Antibody variants against a Strongyloidea alpha-galactosidase

The target was alpha-galactosidase from Strongyloidea: MSNDLRVIAPEFRRILLNRDVIAIDQDPLGRMGRLMAYMSGISIYVKSITPVYAYDTSFAIAMLNRRNRTNAVQLRLRNLGLTNGRGYLLKNLWSNTPVITVYPSHTLRLRVPATGASMYRAELIKPA

The starting antibody Fv, with heavy (H:) and light (L:) chains each numbered sequentially, was: VH: QVQLQESGPGLVKPSQTLSLTCSFSGFPSPASMGWLGWIRQPSGKGLEWLAYILYKGNIDYNPSLKSRLTISKDTSKNQVSLKITSVTAADTAVYFCAREFWSLLDIWGQGTLVTVSS VL: DIQMTQSTSSLSASVGDRVTITCRASQRIGTSVAWYQQKPGKAVKLLIYYASVLYSGVPSRFSGSGSGTDYTLTISSLQQEDFATYFCQQIYDPPPTFGQGTKLEIK

Nothing was measured in a lab: the structures were computed, and each effect was judged from the predicted interface.

The first variant carried H:p.Ser103Leu in CDR-H3, and predicted affinity decreased sharply. H:Ser103 had only grazed target Arg109, yet with leucine there the antibody could no longer be placed reliably on the target. A bulky, nonpolar side chain may have been a poor fit so close to a charged residue. The starting design remained the current lead.

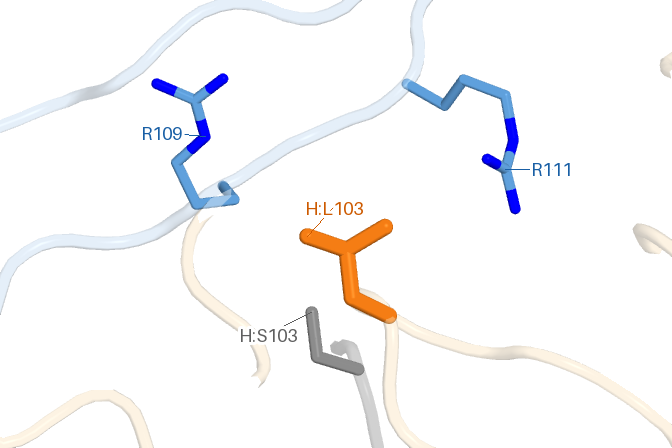
H:p.Ser103Leu is shown with the old side chain in gray, the new one in orange, and target Arg109 and Arg111 in blue. These views use one predicted model apiece and draw its polar contacts as dashes; some don't hold up in repeat predictions, and the text doesn't count them.

In the same loop, H:p.Phe101Ile had a large positive predicted effect. Phenylalanine had rested against target Thr97, Pro98 and Ile100, and isoleucine kept only the first two. Next door, H:Trp102 lost target Leu108 but gained contact with target Lys91 and a hydrogen bond to the backbone of target Pro98. The smaller side chain probably gave the tryptophan room to settle. This variant became the current lead.

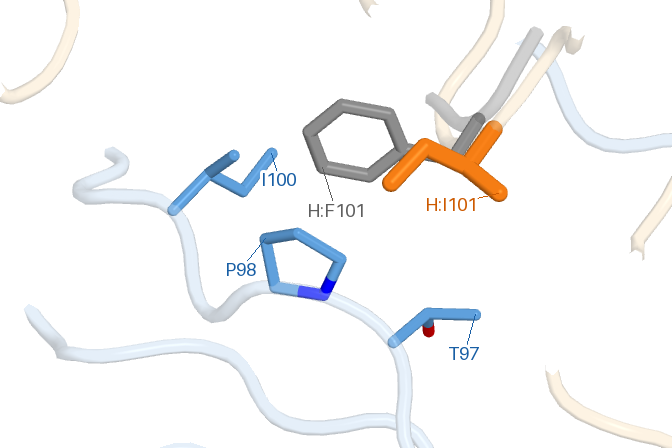
H:p.Phe101Ile is shown beside target Thr97, Pro98 and Ile100.

With H:p.Lys56Glu in CDR-H2, predicted affinity decreased. The lysine had sat near target Arg14, another positive charge, so a glutamate might have turned repulsion into attraction. It found no stable partner, however. H:Ser32 replaced H:Ala31 against target Ser95, and H:Ile101 lost target Pro98. Removing the like charge apparently did not make up for these shifts, and the lysine stayed.

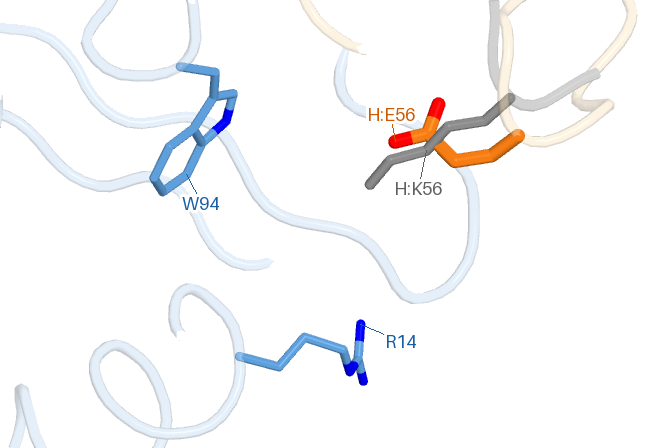
H:p.Lys56Glu is shown with target Arg14 and Trp94.

Next came H:p.Ile101Arg, whose predicted effect was strongly negative. Isoleucine had lain against target Thr97 and Pro98, whereas the arginine variant yielded no dependable model of the complex. A long, positively charged side chain was plausibly hard to accommodate on this uncharged stretch of target loop. The current lead kept its isoleucine.

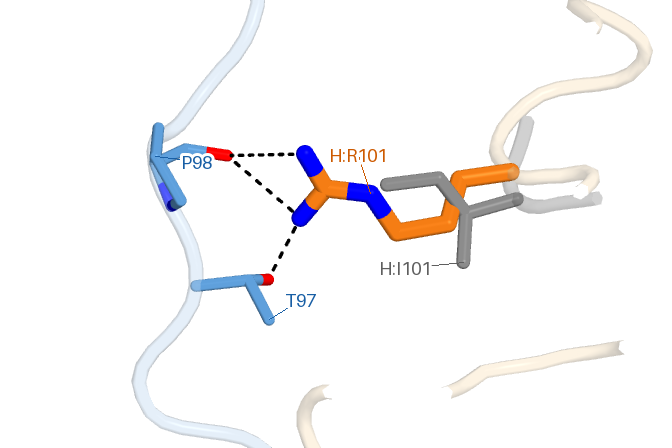
H:p.Ile101Arg appears next to target Thr97 and Pro98.

The substitution H:p.Ser103Glu lowered predicted affinity. In the current lead, the serine formed a hydrogen bond to the backbone of target Arg109. Glutamate traded that bond for packing against the same residue and salt bridges to target Arg109 and Arg111. Those contacts looked attractive, so the result suggested that small size and the backbone bond mattered more here than complementary charge. Serine was retained.

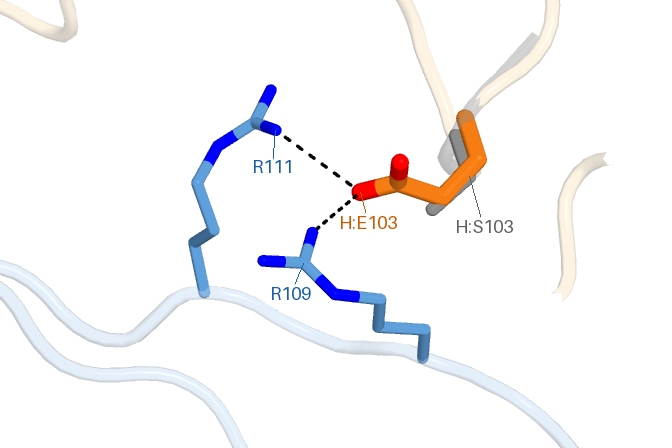
H:p.Ser103Glu is drawn with target Arg109 and Arg111.

Two CDR-H1 substitutions, H:p.Pro28Thr and H:p.Ser32Tyr, together produced a large decrease in predicted affinity. Both proline and threonine at H:28 only brushed target Asn96. At H:32, tyrosine lay against target Trp94 and Ser95, where serine had met target Asn96. Contacts from H:Ala31 to target Ser95 and from L:Tyr92 to target Gln74 were lost. Either the added ring or the loss of proline's rigidity could have disturbed the loop, and neither substitution was kept.

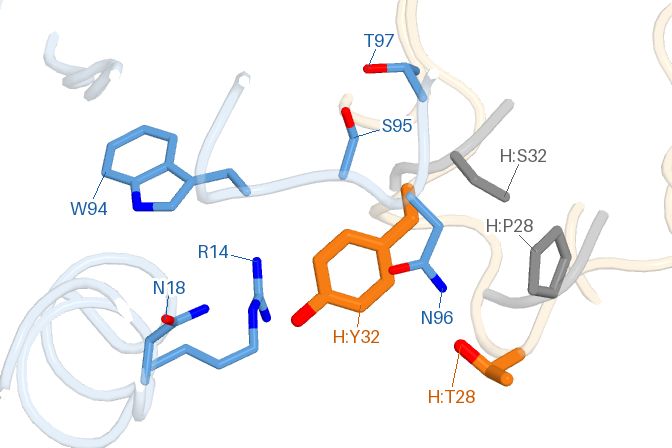
H:p.Pro28Thr and H:p.Ser32Tyr are shown with target residues including Trp94, Ser95 and Asn96.

Combining H:p.Ser32Leu with H:p.Ile101Glu had a negative predicted effect. H:Leu32 touched target Ser95 and made a backbone-to-backbone hydrogen bond with target Asn96, the serine's former packing partner. H:Glu101 kept target Thr97 but left Pro98, forming hydrogen bonds to target Asn92 and Ser95. H:Trp102 also lost its bond to the target Pro98 backbone. The new polar contacts may not have repaid the cost of partly burying a charge, although the two substitutions could not be judged separately. Both were dropped.

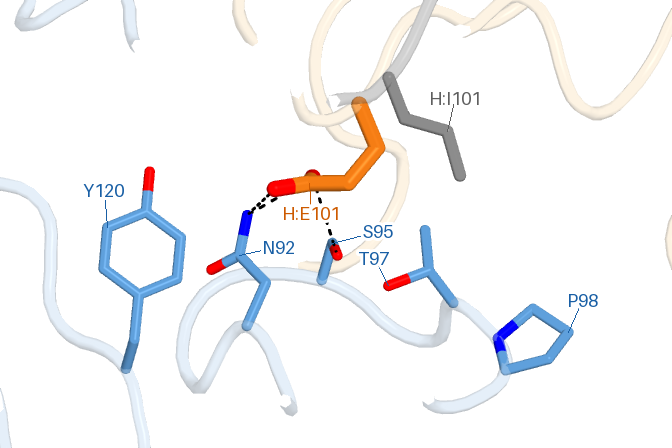
H:p.Ile101Glu is shown among target Asn92, Ser95, Thr97, Pro98 and Tyr120.

After H:p.Glu100Gln in CDR-H3, predicted affinity fell steeply. The glutamate had formed a salt bridge with target Arg111, and with glutamine the binding arrangement became uncertain. Because glutamine has nearly the same size and shape but no charge, the comparison pointed to that salt bridge as an anchor of the interface. H:Glu100 stayed.

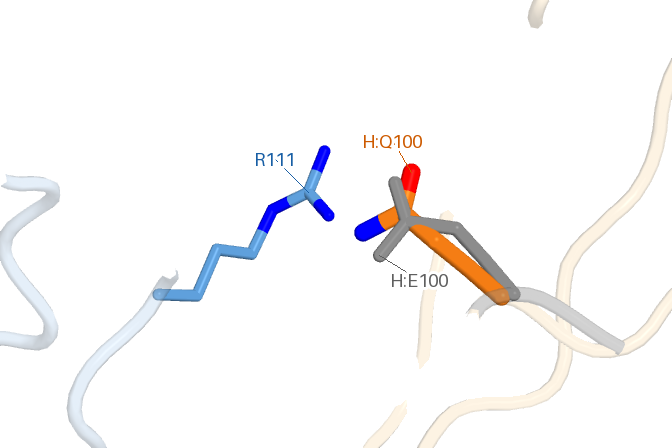
H:p.Glu100Gln is laid onto the earlier design's pose beside target Arg111.

In CDR-L3, L:p.Pro94Asp increased predicted affinity. Proline had simply leaned on target Arg109, while aspartate formed salt bridges with both target Arg109 and Arg111. Target Arg109 also gained a salt bridge from H:Glu100 and a hydrogen bond from H:Ser103, and L:Tyr50 bonded to the backbone of target Thr107. Unlike the glutamate at H:103, this acid reached both arginines while leaving the serine in place, which may explain the difference. The variant became the current lead, carrying H:Ile101 and L:Asp94.

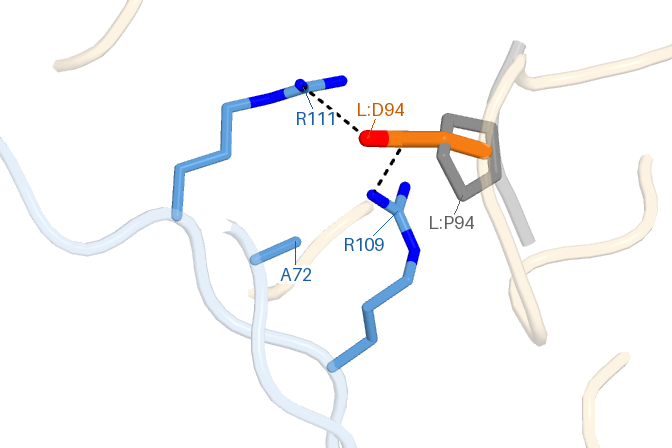
L:p.Pro94Asp is shown with target Ala72, Arg109 and Arg111.

For the pair H:p.Ser103Gly and L:p.Tyr50Lys, the predicted effect was strongly negative. H:Ser103 had hydrogen-bonded to the backbone and side chain of target Arg109, and L:Tyr50 in CDR-L2 had contacted target His106 and Thr107. No trustworthy arrangement emerged for the variant. Glycine removed a hydroxyl, and lysine replaced an aromatic ring with a positive charge near an already basic surface, so either could have been responsible. The current lead was unchanged.

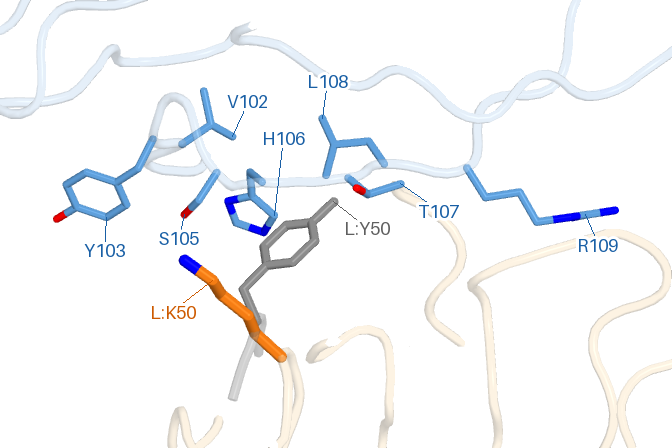
L:p.Tyr50Lys is drawn with target residues including His106, Thr107, Leu108 and Arg109.

Restoring the starting residue with H:p.Ile101Phe decreased predicted affinity. Phenylalanine added target Ile100 to the contacts with Thr97 and Pro98. Elsewhere, though, H:Ser32 lost a backbone hydrogen bond with target Ser95, and H:Glu100 lost its salt bridge to target Arg109. This agreed with the earlier comparison of these two residues and suggested crowding beside H:Trp102. The variant was set aside.

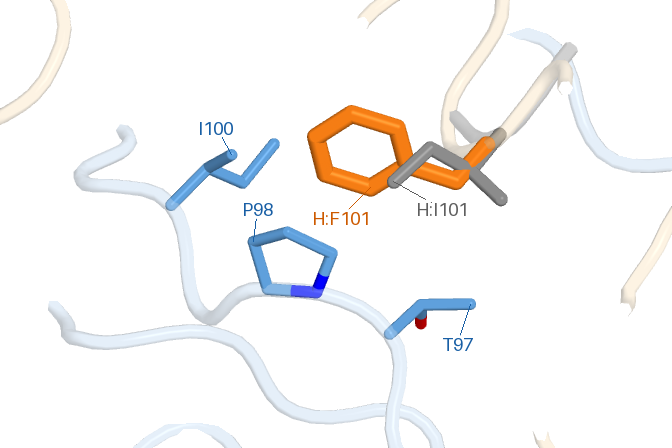
H:p.Ile101Phe appears beside target Thr97, Pro98 and Ile100.

When H:p.Ile101Phe was paired with H:p.Trp102Val, predicted affinity increased. Tryptophan had covered target Leu90, Lys91, Asn92, Ile100, Leu110 and Tyr120 and bonded to the target Pro98 backbone. Valine sat on a purely hydrophobic group, target Leu90, Ile100, Leu108 and Leu110. H:Phe101 now met target Pro98 and Ile100 and took over target Lys91 and Tyr120 from the tryptophan. H:Ile59 and H:Asp60 gained contacts with target Thr70, although the same two bonds were lost as with phenylalanine alone.

Since phenylalanine alone had been unfavorable, the valine made the difference between these two variants. The likely reading was that this part of CDR-H3 accommodated one large aromatic ring better than two. Both substitutions entered the current lead, alongside L:Asp94.

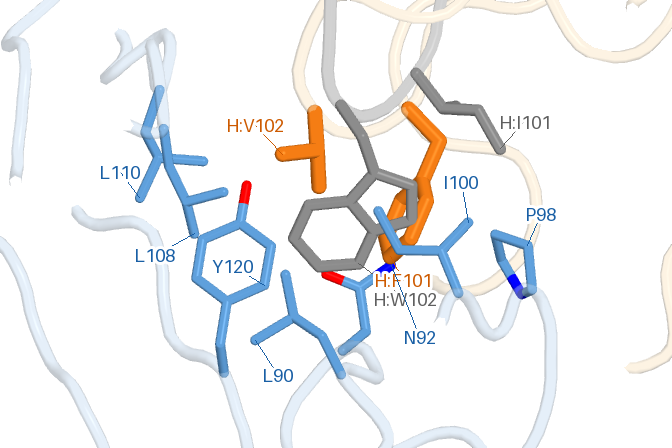
H:p.Ile101Phe and H:p.Trp102Val are shown with target residues including Leu90, Pro98, Ile100, Leu108, Leu110 and Tyr120.

H:p.Val102Ala left predicted affinity essentially unchanged. Where valine had nestled into the hydrophobic patch, alanine made only glancing contact with target Leu90, Ile100, Arg109 and Leu110. The lost packing carried no clear cost, hinting that the previous gain owed more to removing tryptophan's bulk than to valine's own contacts. The current lead kept valine.

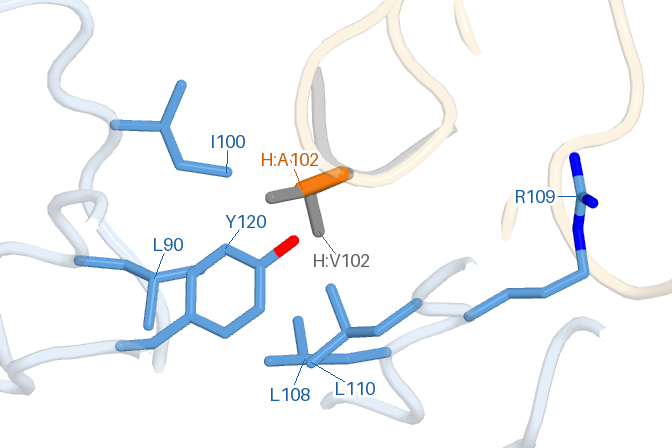
H:p.Val102Ala is drawn with target residues including Leu90, Ile100, Leu108 and Leu110.

A variant with H:p.Ser29Phe and H:p.Ser103Arg showed a large drop in predicted affinity. H:Ser29 in CDR-H1 had just reached target Ser95, and phenylalanine found no lasting contact. H:Arg103 kept the bond to the target Arg109 backbone but brought its positive charge close to target Arg111. The antibody shifted, separating H:Trp35 from target Pro113, and H:Ile59 and H:Asp60 from target Thr70. Repulsion and bulk at H:103 were plausible causes, though the phenylalanine may have contributed. Neither was carried forward.

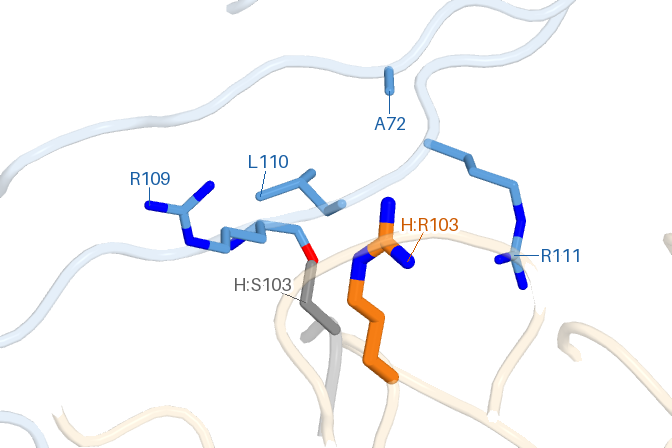
H:p.Ser103Arg is shown with target Ala72, Arg109, Leu110 and Arg111.

The predicted effect of H:p.Trp35Phe together with H:p.Phe101Asp was negative. In CDR-H1, the smaller ring at H:35 held on to target Thr70 and Arg111 but no longer reached Pro113. H:Asp101 exchanged phenylalanine's packing for hydrogen bonds to target Asn92, Ser95 and Thr97, much as glutamate had turned toward this polar stretch. CDR-H2 also lost contacts with target Thr70 and Pro113. Reduced packing at either position could have accounted for the result, and the current lead stood.

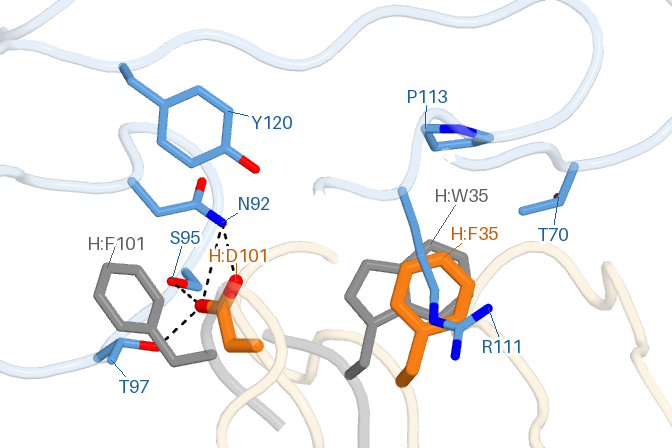
H:p.Trp35Phe and H:p.Phe101Asp are shown with target residues including Thr70, Asn92, Ser95, Thr97, Arg111 and Pro113.

With H:p.Phe101Asn, the predicted effect was about neutral. Asparagine gave up the ring's packing on target Lys91, Pro98, Ile100 and Tyr120 and hydrogen-bonded to target Thr97 and the Pro98 backbone. H:Glu100 regained its salt bridge to target Arg109, while H:Val102 lost target Leu108 and Leu110. The polar gains seemed to balance the nonpolar losses, so an aromatic ring did not appear essential here. Phenylalanine was retained.

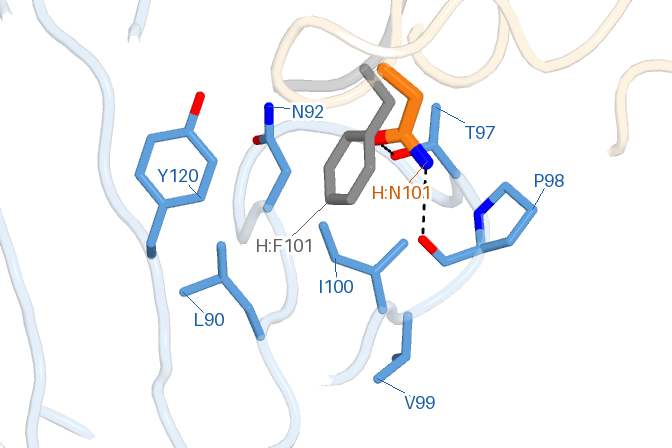
H:p.Phe101Asn is drawn with target residues including Thr97, Pro98, Ile100 and Tyr120.

The best design overall was the one that arose from H:p.Ile101Phe with H:p.Trp102Val. Because H:101 had returned to phenylalanine, it differed from the start only by H:p.Trp102Val and L:p.Pro94Asp. Its interface was modelled with confidence, and its predicted affinity was far higher than that of the starting design.

Its sequence was: VH: QVQLQESGPGLVKPSQTLSLTCSFSGFPSPASMGWLGWIRQPSGKGLEWLAYILYKGNIDYNPSLKSRLTISKDTSKNQVSLKITSVTAADTAVYFCAREFVSLLDIWGQGTLVTVSS VL: DIQMTQSTSSLSASVGDRVTITCRASQRIGTSVAWYQQKPGKAVKLLIYYASVLYSGVPSRFSGSGSGTDYTLTISSLQQEDFATYFCQQIYDDPPTFGQGTKLEIK

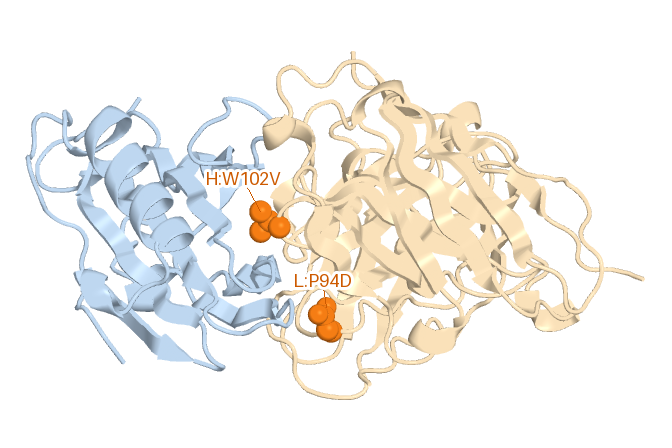
The whole final complex is shown with the target in pale blue, the binder in pale orange, and the side chains that differ from the start as orange spheres.

Taken together, the predictions favored a binder that met target Arg109 and Arg111 with well-placed acids. L:Asp94 bridged both, while H:Glu100 and H:Asp60 paired with target Arg111, and neutralizing H:Glu100 was very costly. At H:103 they favored a small hydrogen-bonding serine: leucine and glutamate fared worse alone, as did glycine and arginine in paired substitutions.

On the hydrophobic patch around target Leu90, Ile100, Leu108 and Leu110, the predictions favored a small nonpolar residue at H:102, valine or alanine, beside H:Phe101. Neutral asparagine served about as well at H:101 when valine was its neighbor, and isoleucine was preferred to phenylalanine when tryptophan was. H:Trp35 against target Thr70, Arg111 and Pro113, and L:Tyr50 against target His106 and Leu108, added aromatic packing, though neither was varied alone. The predictions argued against two large rings side by side at H:101 and H:102, against extra bulk at H:103, and against charge at H:101, where the evidence was direct for arginine and came only from paired substitutions for the acids.